# Mutating a nanobody against the sulfurtransferase TusA

Target, TusA from Pseudovibrio: MEDTNILDLRGLNCPLPVMKTRKHLKRMAKGEQLVVKATDPMSAIDIPHMCQQDGHVLIENKMVGDVRQFKIEC

Starting nanobody, numbered sequentially along the chain: EVQLVESGGGLVQPGGSLTLSCAASGFTFSDNVLAWYRQAPGKKRELVAGVYIDGPTHYMDSVKGRFTISRDNAKNSVYLQMNSLRAEDTAVYYCAAADTDTKQDVYWGQGTLVTVSS

Predicted complex (target, then binder):
């Protein structure tokens, strides 16, 4: 799919960013990509960890200004 | 070289207490969020508690009121005070760190075993 799914979780605090990301990924088909935007610094640990535990590929993890942006392939 | 070294695990009776320590080196500790995770036999590793750079804390529901996470930036250490321990707290406990600004890697310790048994 050319359109990347975007999940905007800015302003949410742990555990909400990882919980909502995990829930969204369960609805996606293998190979689809999700971009997650988060401002909670704990997301730097818990989202990569969720990807490892649930078998998703973390393609990108970077700061864009004050926002951490993840690209995850289901 | 980045290292996170947990200590303080052991065997304890139900209702007992333990303090876990995690000593960090090889990175700027004060720029990292810190967390304790645990993995019980046959289960997925789960977040137990986290502490932010500026001091706020987060706990999983089943440990609230029993466990306290704290950090000491001067000693490059994070702690988990565990009180009122239960059998279901038996697990390998891991400390984890991530840079909130730039690095994409999560650092993990090797784990310390906590066994809660009579």
């Amino acid at each position: 799919m050319e359109d990347t799914n975007i999940l905007d979780l800015r302003g949410l605090n742990c555990p909400l960013p990882v919980m909502k990301t995990r829930k969204h990924l369960k609805r996606m088909a293998k190979g689809e990509q999700l971009v997650v935007k988060a401002t909670d610094p704990m997301s730097a640990i818990d989202i990569p960890h969720m990807c490892q535990q649930d078998g998703h590929v973390l393609i990108e993890n970077k700061m864009v200004g004050d926002v951490r942006q993840f690209k995850i392939e289901c | 070289e980045v290292q996170l070294v947990e200590s303080g695990g052991g065997l304890v009776q139900p209702g007992g207490s333990l303090t876990l320590s995690c000593a960090a080196s090889g990175f700027t500790f004060s720029d990292n969020v810190l967390a304790w995770y645990r993995q019980a036999p046959g289960k997925k590793r789960e977040l137990v508690a986290g502490v932010y750079i500026d001091g706020p804390t987060h706990y999983m529901d089943s440990v609230k009121g029993r466990f306290t996470i704290s950090r000491d930036n001067a000693k490059n250490s994070v702690y988990l005070q565990m009180n009122s321990l239960r059998a279901e707290d038996t697990a390998v406990y891991y400390c984890a760190a991530a840079d909130t600004d730039t690095k994409q890697d999560v650092y993990w310790g090797q784990g310390t075993l906590v066994t809660v048994s009579s």

All structures and outcomes here are computed predictions about the binding interface, not measurements.

## His58 to Trp, Gln104 to Leu and Val106 to Met

What do more hydrophobic side chains in the binder's CDR2 and CDR3 loops do?

Result: Predicted affinity is much lower, so the starting design remains the running best. Binder His58 lay against target Cys14 and Pro15, Val106 against target Ile45 and Pro48, and Gln104 grazed target Asn61. The variant cannot be placed reliably, and no single mutation can be blamed.

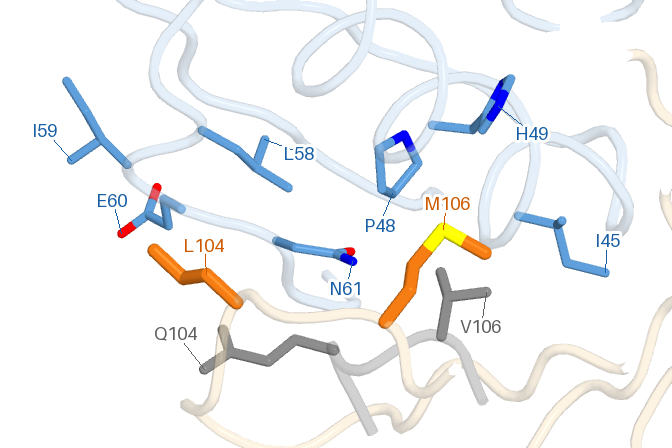
Val106 to Met and Gln104 to Leu (old side chains gray, new orange) near target Ile45, Pro48 and Asn61 (blue). These views use one predicted model apiece and draw its polar contacts as dashes; the text follows the consensus of the predictions, so the two can differ.

## Val33 to Ala, Tyr52 to Asp and Lys103 to Arg

What follows from one mutation in each CDR?

Result: The set is predicted to be strongly deleterious and is dropped. Binder Val33 covered target Pro41, Met42 and Ile45, Tyr52 hydrogen-bonded to target Asp40, and Lys103 just reached target Arg68. No dependable complex shows what replaces these contacts.

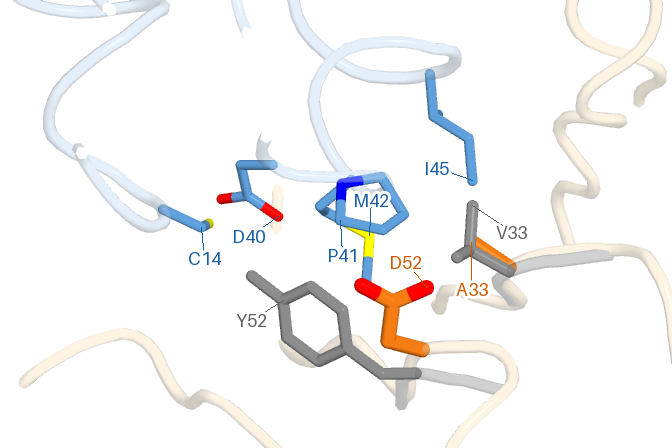
Tyr52 to Asp and Val33 to Ala, overlaid on the earlier pose, with target Asp40, Pro41, Met42 and Ile45.

## Tyr52 to Asp

How does that CDR2 mutation fare alone?

Result: Predicted affinity is again much lower, and Tyr52 stays. The ring that rested on target Asp40, Pro41 and Met42 is gone, and the binder's placement becomes uncertain. The new carboxylate probably repels target Asp40.

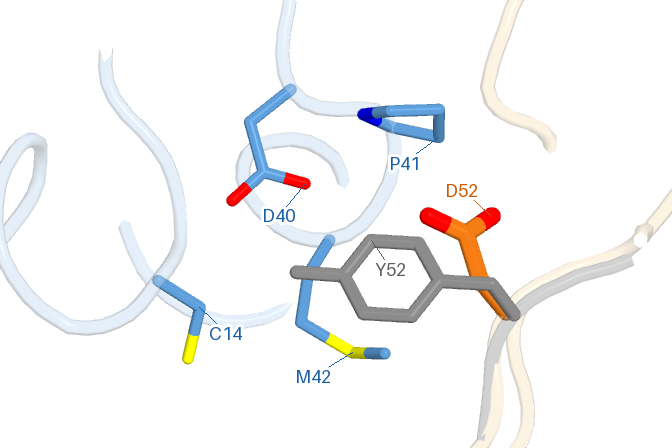
Tyr52 to Asp, overlaid on the earlier pose, beside target Asp40, Pro41 and Met42.

## Tyr52 to Lys

What about a positive charge there?

Result: This mutation is predicted to be neutral and is not kept. Lysine forms a salt bridge with target Asp40 and still meets Pro41, but loses Met42. The charge pairing plausibly offsets the lost ring packing.

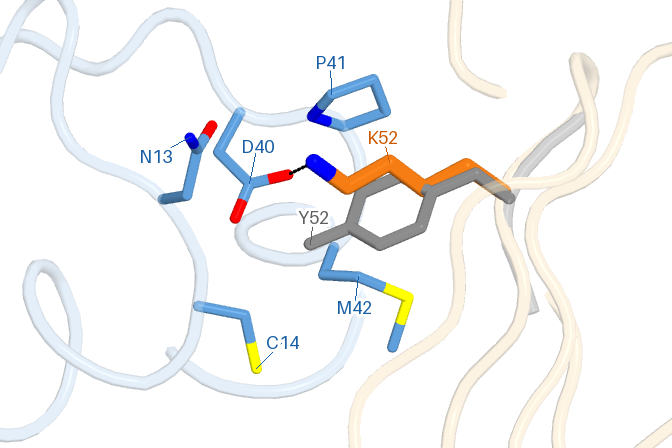
Tyr52 to Lys beside target Asp40, Pro41 and Met42.

## Lys103 to Asp

What does reversing a charge in CDR3 do?

Result: Predicted affinity is higher, and this variant becomes the running best. Where lysine only brushed target Arg68, aspartate sits against target Lys62 and hydrogen-bonds to the backbone of Met63. A short acidic side chain seems better suited to this positively charged strand region.

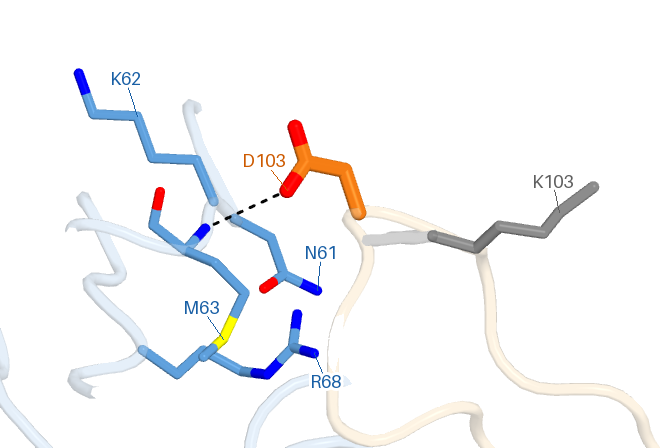
Lys103 to Asp with target Asn61, Lys62, Met63 and Arg68.

## Val106 to Pro

How does the end of CDR3 respond to proline?

Result: The mutation is predicted to be strongly beneficial and is carried forward. Like valine, proline rests on Ile45 and Pro48 of the target helix, while binder Asp105 gains a hydrogen bond to target Asn61. Proline restricts the backbone, so it may hold the loop in a shape that fits.

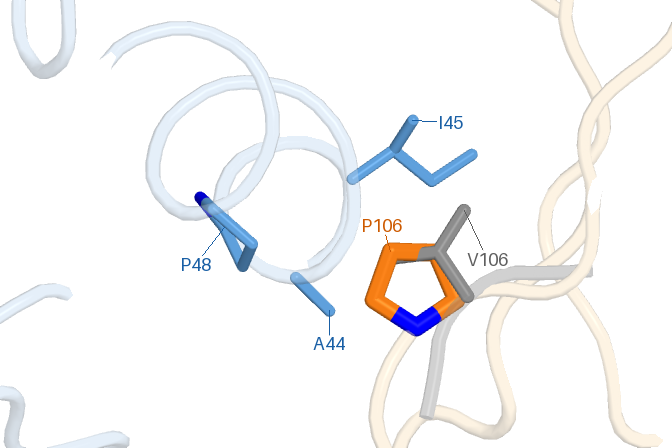
Val106 to Pro with target Ala44, Ile45 and Pro48.

## Gly50 to Lys

What happens when a CDR2 glycine gains a long, charged side chain?

Result: Predicted affinity is far lower, so Gly50 stays. Glycine lay just within reach of target Met42, and the lysine variant has no trustworthy placement. There may be little room for bulk or charge beside that methionine.

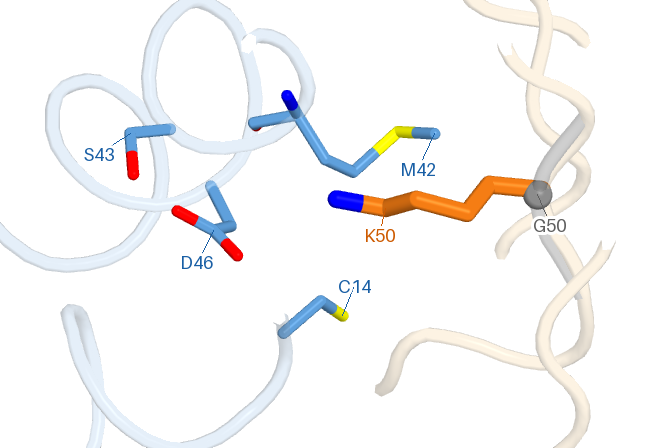
Gly50 to Lys, overlaid on the earlier pose, near target Met42, Ser43 and Asp46.

## Asp99 to Trp

Does a large aromatic ring at this CDR3 position matter?

Result: Predicted affinity is about the same, and the running best stands. Both residues hydrogen-bond to target Arg68 through their backbone, which needs no particular side chain.

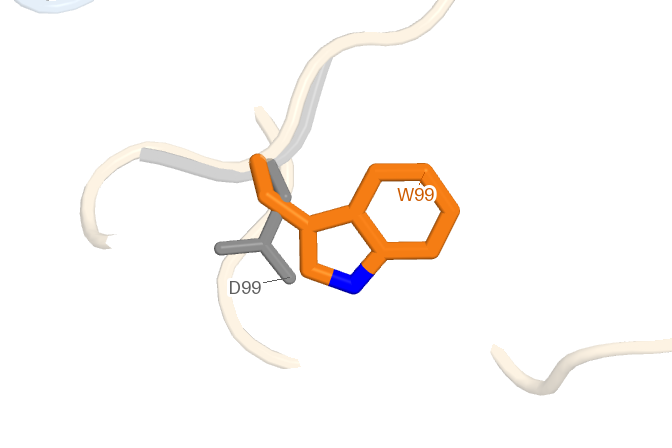
Asp99 to Trp, with no target residue near enough to draw.

## Ala97 to Ile

What does extra hydrophobic bulk do at the base of CDR3?

Result: It is predicted to be deleterious, and Ala97 stays. Either residue makes only glancing contact with target Ile45, so the contacts do not explain the loss.

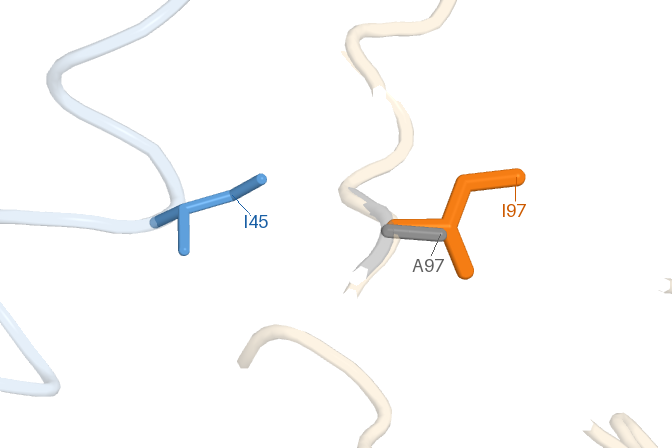
Ala97 to Ile near target Ile45.

## Asp99 to Phe

How does a smaller ring than tryptophan fare at position 99?

Result: Phenylalanine is also predicted to be neutral and is not adopted. The backbone hydrogen bond to target Arg68 persists, again suggesting that this side chain matters little.

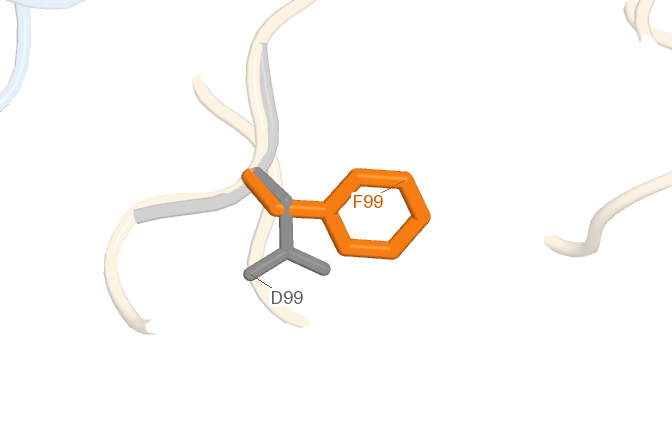
Asp99 to Phe, with no target residue in drawing range.

## Val51 to Thr

What comes of exchanging a methyl group for a hydroxyl in CDR2?

Result: Predicted affinity is much lower, so Val51 stays. Only a faint contact with target Met42 disappears, too little to explain the drop. Valine may instead support the loop from within the nanobody.

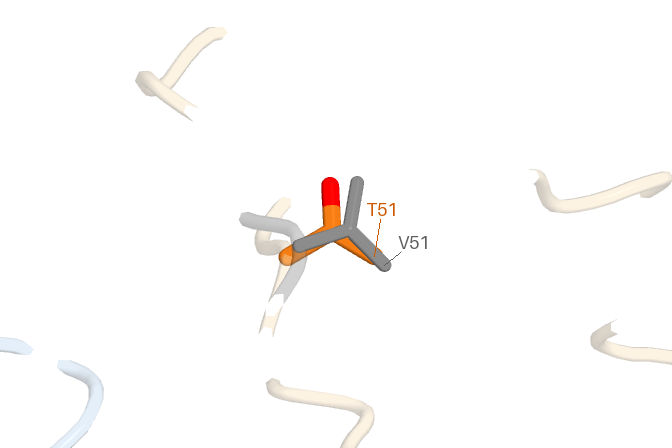
Val51 to Thr, with no target residue close enough to show.

## Val33 to Lys

How does a charge in CDR1 fare?

Result: The mutation is predicted to be strongly deleterious and is discarded. Valine nestled against target Pro41, Met42 and Ile45, whereas lysine yields no credible complex. Burying a charge on this nonpolar patch is probably costly.

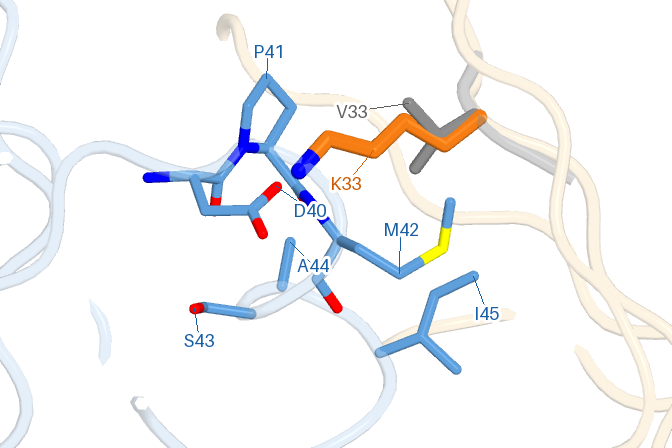
Val33 to Lys, overlaid on the earlier pose, with target Pro41, Met42 and Ile45.

## Thr100 to Val, Asp101 to Tyr and Gln104 to Leu

What if CDR3 becomes less polar?

Result: Predicted affinity is higher, and all three mutations join the running best. Binder Val100 still meets target Pro41 but lacks threonine's backbone hydrogen bond to Arg68, and binder His58 loses target Pro15. Positions 101 and 104 still only skim the target's strands. These contacts do not explain the gain, which belongs to the set as a whole.

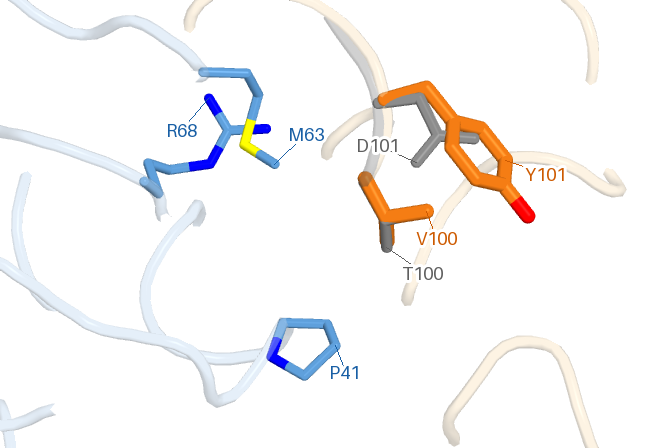
Thr100 to Val and Asp101 to Tyr with target Pro41, Met63 and Arg68.

## Gly50 to Glu, Val100 to Ala and Leu104 to Ile

What does an acid in CDR2 do alongside two conservative CDR3 mutations?

Result: Together they are predicted to be strongly deleterious, and none is kept. Binder Val100 touched target Pro41, while Gly50 and Leu104 made only marginal contacts. As with Lys50, the binder cannot be positioned reliably, which casts suspicion on position 50 without isolating it.

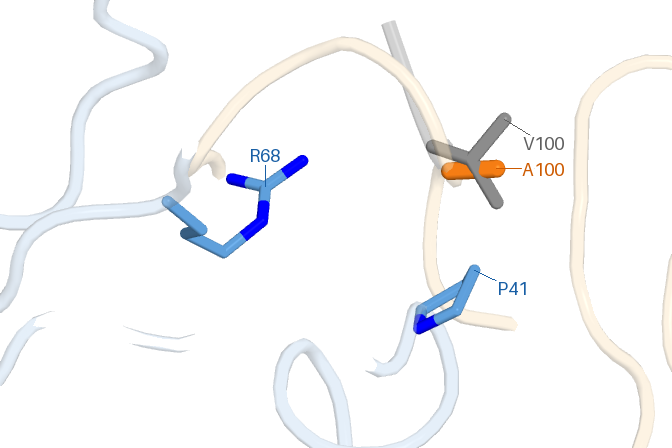
Val100 to Ala, overlaid on the earlier pose, with target Pro41 and Arg68.

## Tyr52 to Lys, Asp103 to Ser and Asp105 to Gly

What if Lys52 returns while CDR3 gives up two acids?

Result: Predicted affinity is essentially unchanged, and the running best stands. Binder Lys52 again forms a salt bridge with target Asp40, Ser103 trades target Lys62 and Met63 for Asn61, and Gly105 loses the hydrogen bond to Asn61.

Elsewhere, binder Val33 and Val100 leave target Pro41, but binder Leu47 reaches target Met42 and the Val100 backbone bonds to target Arg68. Gains and losses may cancel.

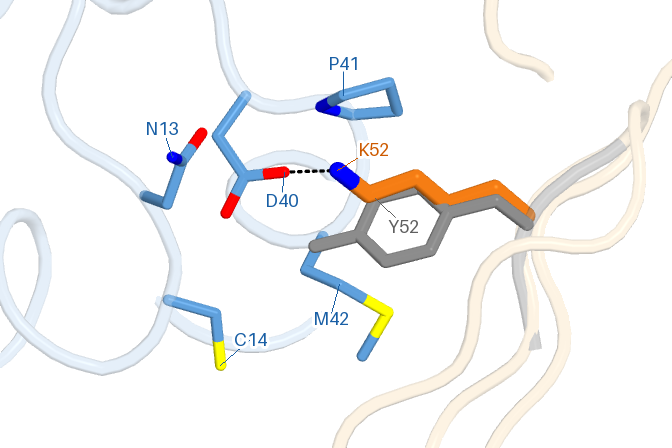
Tyr52 to Lys near target Asp40, Pro41 and Met42.

## Asp103 to Tyr

How does an aromatic ring fare at position 103 of CDR3?

Result: Predicted affinity is far lower, so Asp103 stays. Tyrosine gives up the close contact with target Lys62 and the bond to Met63, merely grazing the strands. Binder Asp105 also loses target Asn61, although the Val100 backbone gains a bond to target Arg68. The ring may be too large to let the loop settle.

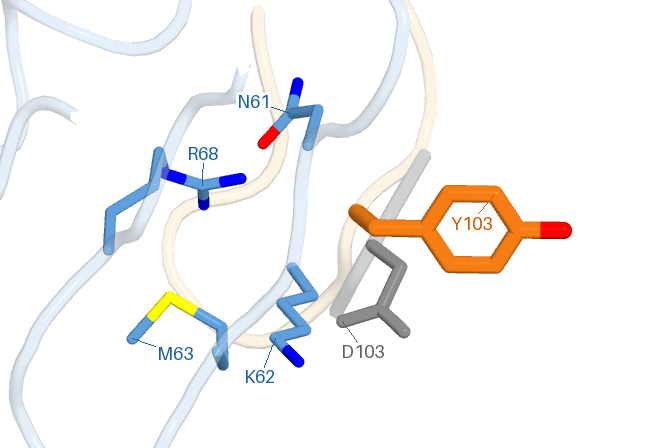
Asp103 to Tyr with target Asn61, Lys62, Met63 and Arg68.

## Tyr52 to Trp, Tyr101 to Asn and Leu104 to Arg

What does a larger CDR2 ring do with a more polar CDR3?

Result: The combination is predicted to be strongly deleterious and is dropped. Binder Trp52 keeps tyrosine's contacts and adds target Cys14, His58 regains target Pro15, and positions 101 and 104 remain peripheral. The contacts leave the loss unexplained, though binder Arg104 might be unwelcome near target Arg68.

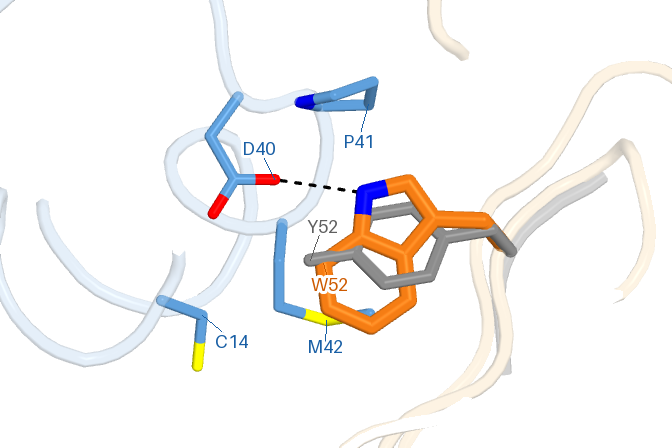
Tyr52 to Trp with target Cys14, Asp40, Pro41 and Met42.

## His58 to Pro, Thr102 to Val and Leu104 to Asp

How does a CDR2 proline combine with shifted polarity in CDR3?

Result: Predicted affinity is lower, and the running best is retained. As before, binder position 58 meets target Cys14, the backbone at 102 bonds to target Arg68, and 104 brushes target Asn61 and Arg68. These unchanged contacts reveal no cause.

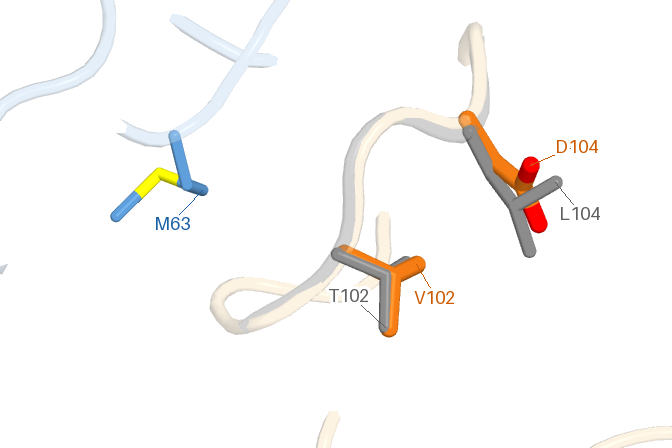
Thr102 to Val and Leu104 to Asp near target Met63.

## What the target wants from a binder

The overall best design carries Thr100 to Val, Asp101 to Tyr, Lys103 to Asp, Gln104 to Leu and Val106 to Pro. Its interface is modelled with confidence, and its predicted affinity is much higher than the starting design's.

Final sequence: EVQLVESGGGLVQPGGSLTLSCAASGFTFSDNVLAWYRQAPGKKRELVAGVYIDGPTHYMDSVKGRFTISRDNAKNSVYLQMNSLRAEDTAVYYCAAADVYTDLDPYWGQGTLVTVSS

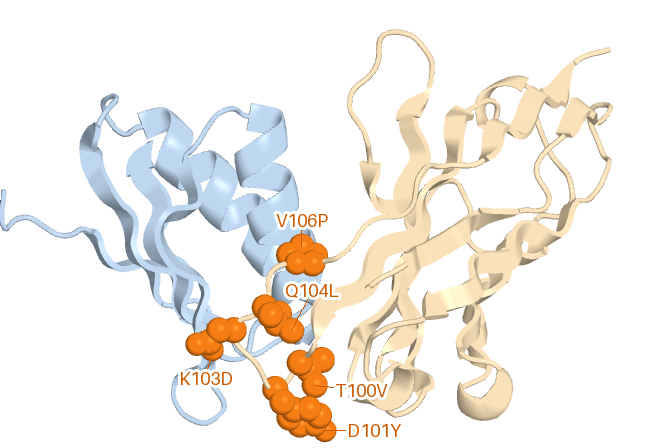
The final complex, with the target pale blue, the binder pale orange and the mutated side chains as orange spheres.

The predictions favor nonpolar cover for the target helix around Pro41, Met42, Ile45 and Pro48, supplied by binder Val33, Ala96, Ala98, Val100 and Pro106. Proline at 106 gives the largest predicted gain. In the framework, which these variants leave untested, Tyr37 and Trp108 cover target Ile45 and His49, Arg45 hydrogen-bonds to target His49 and Gln53, and Lys44 pairs with target Asp54.

At the polar edges, they favor tyrosine or lysine at binder position 52, facing target Asp40, and a short side chain such as aspartate at 103, beside target Lys62 and Met63. Binder positions 99 and 102 hold target Arg68 through the backbone, and 99 tolerates aromatic rings.

In the binder, the predictions argue against lysine at 33, aspartate at 52, isoleucine at 97 and tyrosine at 103. They also favor keeping Gly50 and Val51, however little these residues touch the target.